# Substitutions in a minibinder against a phage head-tail connector protein

The surface this binder covered was an extended stretch near the target's C-terminus, flanked by helices bearing arginines and leucines. The target was a phage head-tail connector protein from Eubacteriales, possibly a single domain of it. All structures and changes in binding described here were predicted, not measured.

Target sequence: MDNLERLKLRTNEPDEAILEDCLESAKAAIMARRYPFQEWPEELESRYLDLQFRVALAIYNKQGGEFETAHTENGVSRSYGSEGIPQELLLEITPMGKVTN

Starting binder, 81 residues: LSLIFKKDKDSDEIKIFLDGKKIIFPVRPAPYAPEAEADANGYTIIIDFTKENYYEITLEKDGKIIIVNIPKSKEEVIINN

A model of the two together, with the target as the first chain:
């Protein structure tokens, strides 16, 4: 099952373009942490495809969470990593070192 | 096997020279990854940052695994097989 179909099953979102945007944002977030010294490849490595889904779902739910966060202002704050991605998801990404001659 | 480890006191990077090939691993931004990896000279190299007093470097080549522990207190370590 590809990641778009996984997101369709986990959300009530009728607009596939919104889900595709979440997947592209997740891909970029993973690439930025995976390749600090390298050009990004066109495709995400297979080992990070499930993470892409989980990050995309977190991005999608943050849009709804921002709505609910405005509703619950009792000094409670959610701790989000870069651009609202939970830090534990970012920690699953192993940066590649730079290899030179 | 020739491995030279270098980390300057204030550097955000770890340098490893493995059989003459230079590899640079980011130490920052913390606290973001428990490890980093690279491929060089046929080795798969993983550096584990999670140990309290040392960096654990795992080198794998042709099914053989070598583990090297580098004290975090050292700025340079030279290892010859």

The binder's third and fourth strands made backbone hydrogen bonds with the target between Pro95 and Thr100, and the loop joining them reached toward the helices. Each candidate was built on, and compared with, the best design so far, the incumbent.

## Candidate 1: E35Y

Binder Glu35, in the fourth strand, hydrogen-bonded to and rested against target Thr94. The tyrosine version was predicted to bind more tightly and became the incumbent. Tyr35 only grazed target Thr94 and Pro95, while binder Pro26 gained contact with Pro95. The hydrogen bond was evidently dispensable, and an uncharged ring may have suited this spot better.

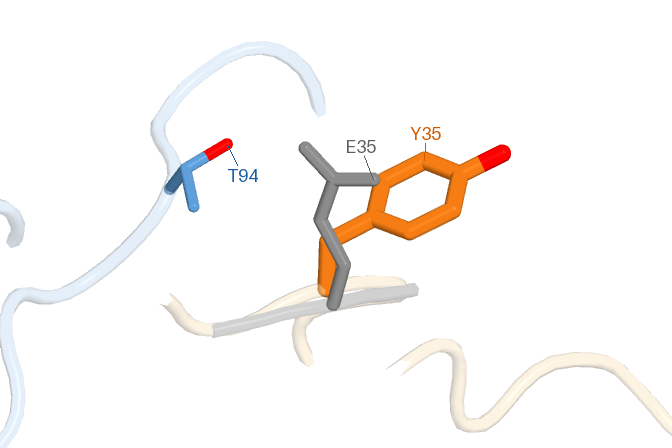
E35Y beside target Thr94, with the old side chain gray, the new one orange and target residues blue. In every panel, a dashed line is a polar contact in that particular model; only those that persist from model to model count as bonds in the text.

## Candidate 2: P31E

Pro31, in the binder's loop, lay against target Arg33, Gln87 and Leu90, with a backbone hydrogen bond to Arg33. Predicted affinity was lower with glutamate, which made only a backbone hydrogen bond to Gln87. Binder Phe25 left target Gly97, and new contacts formed around target Pro36 and Phe37, suggesting a less favorable shifted pose.

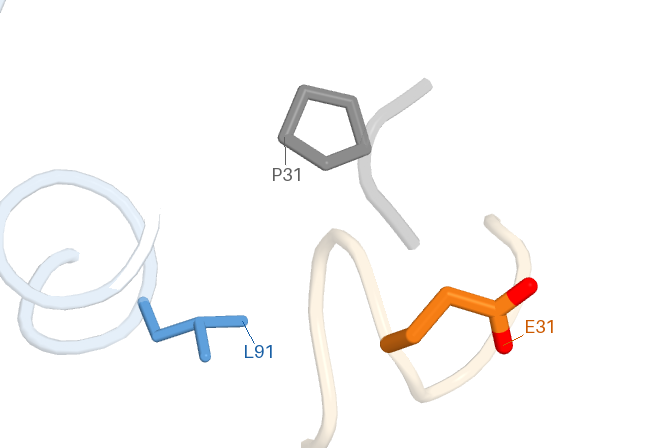
P31E near target Leu91, with the old binder laid onto the new pose.

## Candidate 3: Y32F + A33L

In the same loop, Tyr32 brushed target Arg33 and Leu91, and Ala33 sat on target Pro95. The pair was expected to reduce affinity sharply. Phe32 still brushed Leu91, and Leu33 still met Pro95, so the contacts explained little, and neither substitution could be blamed alone.

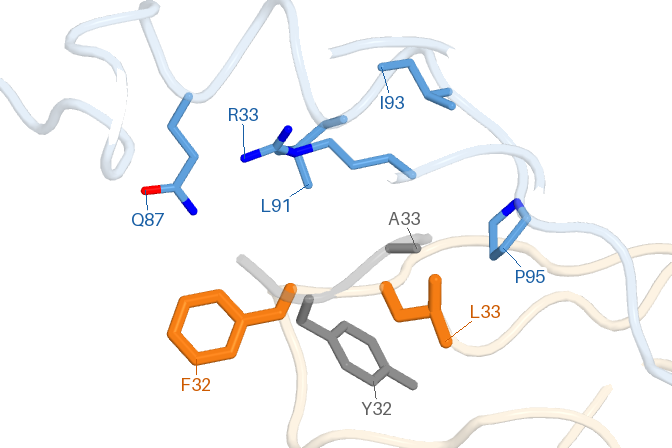
Y32F + A33L with target Arg33, Gln87, Leu91, Ile93 and Pro95.

## Candidate 4: E37D

Binder Glu37, in the fourth strand, formed salt bridges with target Arg34 and Arg47, touched Thr94 and Met96, and made backbone hydrogen bonds with Pro95 and Gly97. Aspartate was expected to enhance affinity and was carried forward. It kept everything except the Met96 contact, and binder Lys21 gained contact with target Val99. The shorter, less flexible acid may have held the same salt bridges at lower entropic cost.

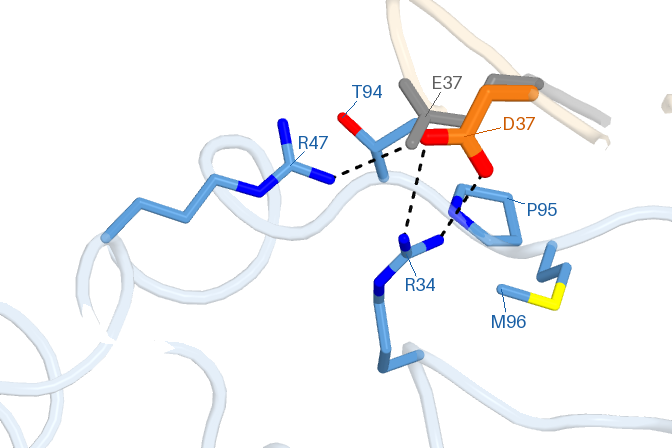
E37D with target Arg34, Arg47, Thr94, Pro95 and Met96.

## Candidate 5: K22T + D39Y

Binder Lys22, in the third strand, paired through its backbone with target Thr100; Asp39, in the fourth, lightly touched target Val99. This candidate was more likely to bind, by the model, and became the incumbent. Thr22 preserved the pairing and Tyr39 settled against target Met96, though binder Ile23 lost Val99. Threonine favors strands and aromatic rings suit methionine, so either substitution might have helped.

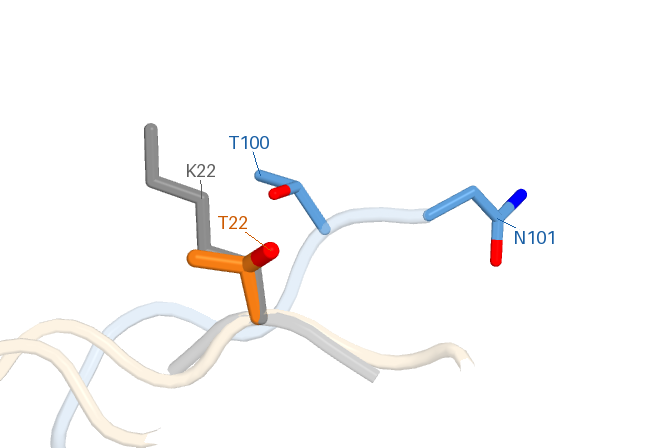
K22T beside target Thr100 and Asn101.

## Candidate 6: P31A

Binder Pro31 still contacted target Arg33, Gln87 and Leu90. Alanine was predicted to be tolerated, without improving on the incumbent. Ala31 made no steady target contact, implying that the proline's contacts contributed less than appearances suggested.

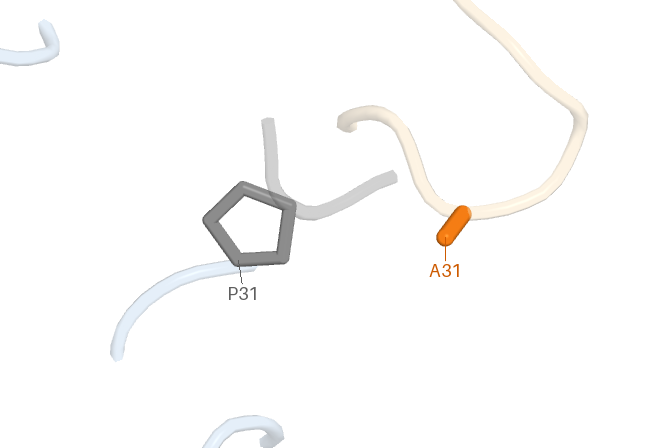
P31A, with the old binder laid onto the new pose and no target residue close enough to draw.

## Candidate 7: T22L + F25S

In the binder's third strand, Thr22 paired with target Thr100 and Phe25 covered target Gly97. Together, the substitutions were predicted to be severely damaging. The binder could not be placed reliably, leaving no contacts to interpret. Serine may have left the flat glycine surface uncovered, but leucine's share was unknown.

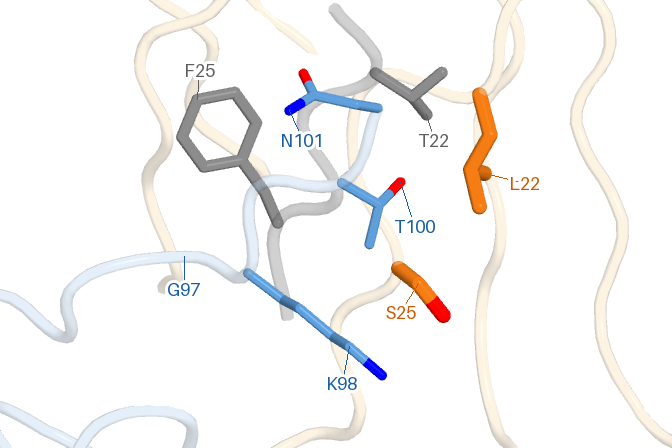
T22L + F25S with target Gly97, Lys98, Thr100 and Asn101.

## Candidate 8: A33K

Binder Ala33 rested on target Pro95. With lysine there, the design was predicted to bind far more weakly. Lys33 still reached Pro95, but binder Pro31 lost target Arg33 and Gln87. A long, charged side chain probably fitted this nonpolar spot poorly, and crowding might also have explained candidate 3.

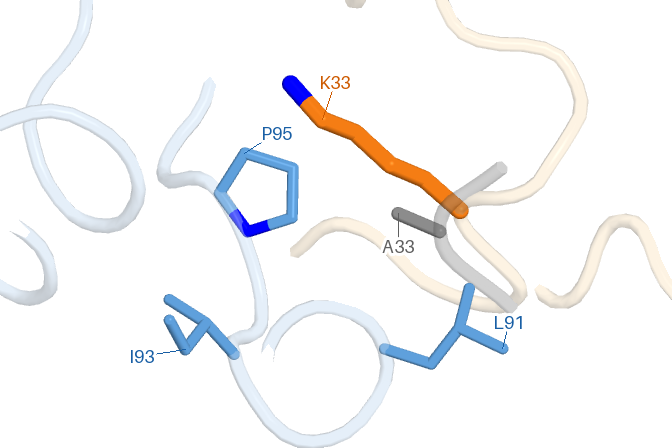
A33K with target Leu91, Ile93 and Pro95.

## Candidate 9: P31F

Phenylalanine replaced the binder proline lying against target Arg33, Gln87 and Leu90. Predicted affinity was about the same, and the incumbent stayed. Phe31 leaned on target Arg33 and Pro36 instead, apparently trading one modest set of contacts for another.

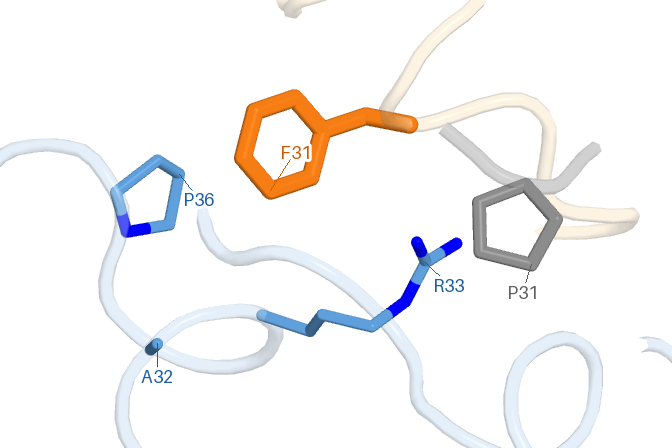
P31F with target Ala32, Arg33 and Pro36, with the old binder laid onto the new pose.

## Candidate 10: F25V + D37E

Binder Phe25 covered target Gly97, while Asp37 bridged target Arg34 and Arg47. Predicted affinity was much lower for this pair. Val25 only skimmed target Phe37 and Gly97; Glu37 kept the salt bridges and regained Met96; binder Pro31 lost Gln87 and its hydrogen bond to target Arg33. Undoing candidate 4 probably cost something, and the smaller valine may have added to the loss.

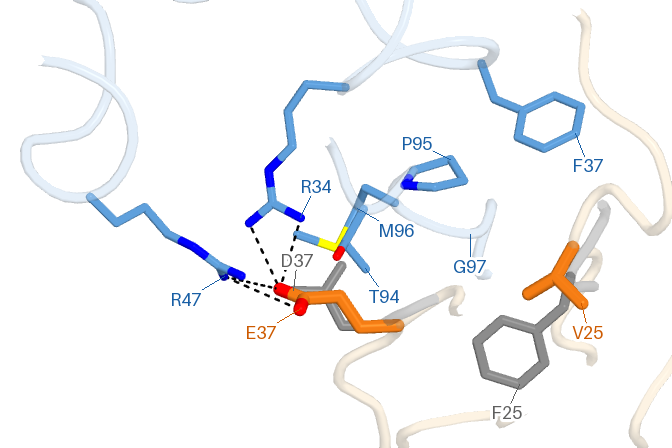
F25V + D37E with target Arg34, Phe37, Arg47, Met96 and Gly97.

## Candidate 11: Y32W + A33L

Binder Tyr32 grazed target Leu91, and Ala33 touched target Pro95. The candidate was less likely to bind, by the model. Trp32 pressed more fully against Leu91 and Leu33 retained Pro95, but binder Pro31 lost target Arg33 and Gln87. Every candidate enlarging binder Ala33 had fared worse, consistent with limited room, although leucine was never tested alone.

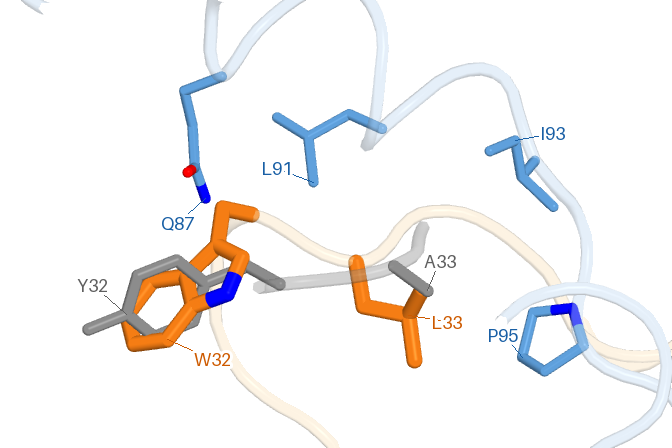
Y32W + A33L with target Gln87, Leu91, Ile93 and Pro95.

## Candidate 12: A40R

Ala40, in the binder's fourth strand, packed against target Val99. Arginine was expected to reduce affinity greatly. It still touched Val99, but binder Lys21 no longer did. A bulky cation probably suited this small hydrophobic contact poorly.

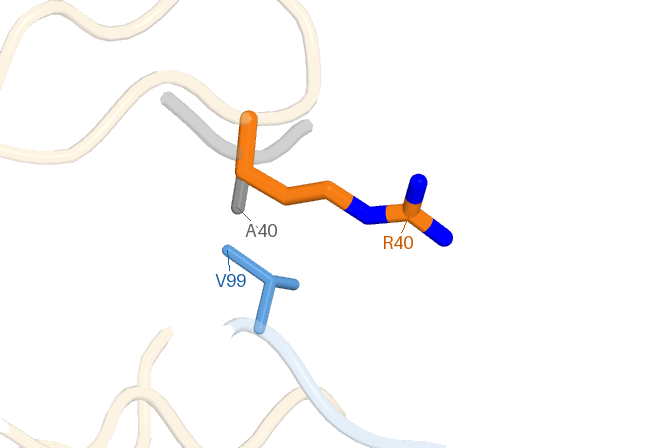
A40R beside target Val99.

## Candidate 13: P31E

Glutamate again replaced binder Pro31 and its contacts with target Arg33, Gln87 and Leu90, now in a design carrying Thr22, Asp37 and Tyr39. Predicted affinity was essentially unchanged, and the incumbent remained. Glu31 skimmed target Gln87 and Leu91, binder Tyr32 took over the backbone hydrogen bond to Arg33, and binder Ala40 lost target Val99. The contrast with candidate 2 suggested that this substitution's cost depended on the surrounding design.

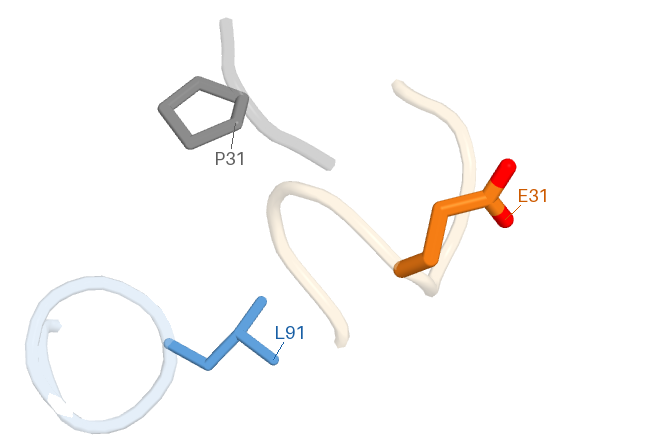
P31E near target Leu91, with the old binder laid onto the new pose.

## Candidate 14: P31L + A38F

Binder Pro31 met target Arg33, Gln87 and Leu90, while Ala38, in the fourth strand, lightly touched target Met96, Gly97 and Val99. The design was far less likely to bind, by the model, and no dependable pose emerged. Since position 31 had accepted varied side chains, crowding by Phe38 was the likelier cause, though it was not isolated.

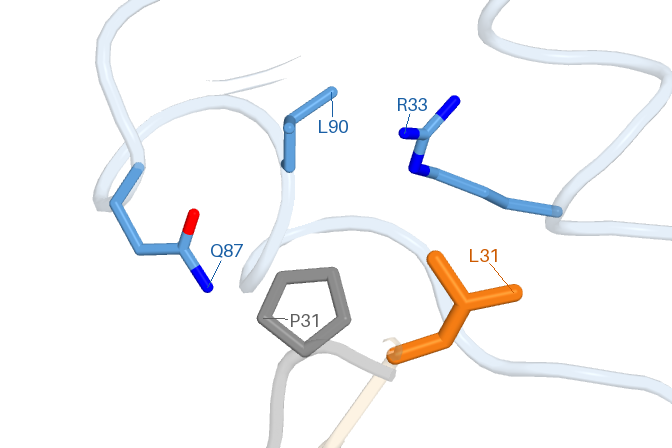
P31L with target Arg33, Gln87 and Leu90.

## Candidate 15: D37I

Binder Asp37 held the salt bridges to target Arg34 and Arg47. Isoleucine was predicted to be highly damaging. It kept the backbone hydrogen bonds and touched target Thr94 and Met96, and binder Ile24 gained contact with target Lys98, but both salt bridges vanished. Nonpolar contact apparently could not compensate for leaving the arginines without a countercharge.

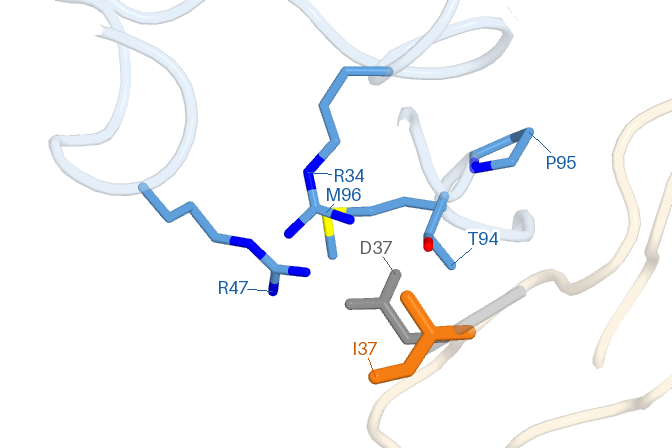
D37I with target Arg34, Arg47, Thr94, Pro95 and Met96.

## Candidate 16: P29A + Y35F

Pro29, in the binder's loop, had no steady target contact, and Tyr35 grazed target Thr94 and Pro95. The pair was predicted to be neutral and was not kept. Ala29 brushed target Arg33, and Phe35 made the same light contacts as tyrosine, suggesting that the hydroxyl mattered little.

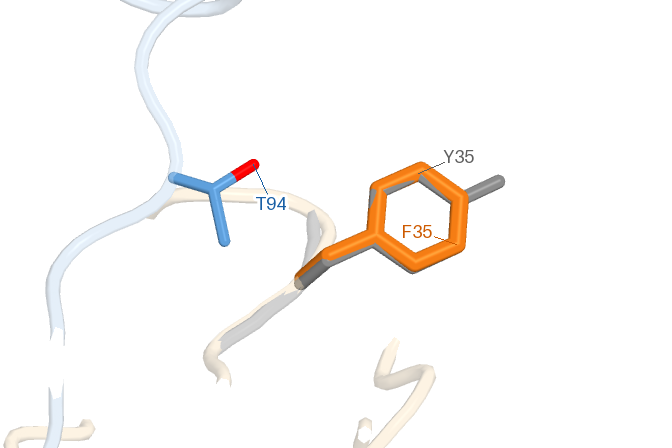
Y35F beside target Thr94.

## Candidate 17: A30V

Binder loop residue Ala30 made slight contact with target Arg33. Valine was predicted to bind about as tightly, so the incumbent stood. Val30 lay against target Pro36 and Pro95, added contact that brought no evident benefit.

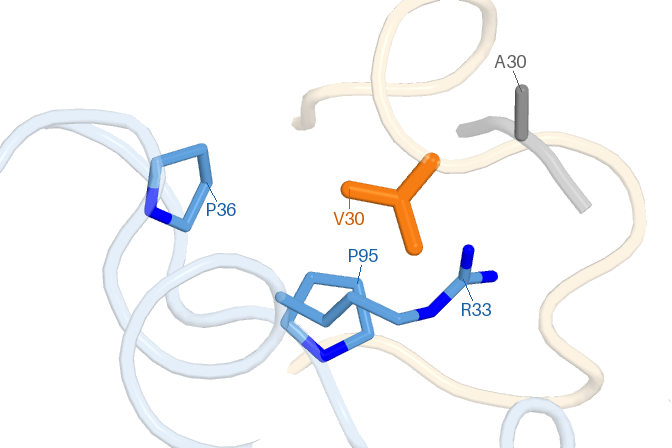
A30V with target Arg33, Pro36 and Pro95.

## The best design

Candidate 5, carrying K22T + E35Y + E37D + D39Y, was best overall. It was predicted to bind far more tightly than the starting design, with a confidently modelled interface.

Final sequence: LSLIFKKDKDSDEIKIFLDGKTIIFPVRPAPYAPYADAYANGYTIIIDFTKENYYEITLEKDGKIIIVNIPKSKEEVIINN

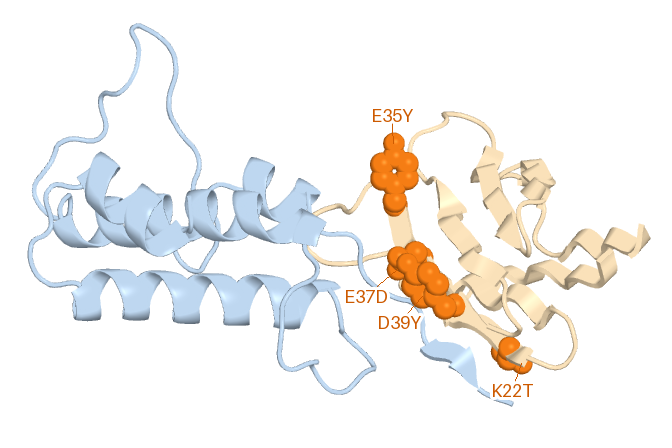
The final complex, with the target pale blue, the binder pale orange and side chains differing from the start as orange spheres.

## What this target wants from a binder

The predictions favored an acid at binder position 37 facing target Arg34 and Arg47, with aspartate ahead of glutamate. Around it, the best design kept backbone hydrogen bonds from binder positions 22, 24 and 37 to target Thr100, Lys98, Pro95 and Gly97.

They also favored an aromatic ring at binder position 35 and small side chains at 33 and 40, against target Pro95 and Val99. Support for Phe25 over target Gly97, Tyr39 against target Met96, Thr22 and a small residue at 38 came only from paired substitutions. Binder positions 29 to 31 were fairly permissive, but offered no gain.

The predictions argued against removing the charge at binder position 37 or placing long cations at 33 and 40, and, less certainly, against shrinking Phe25 or enlarging Ala38.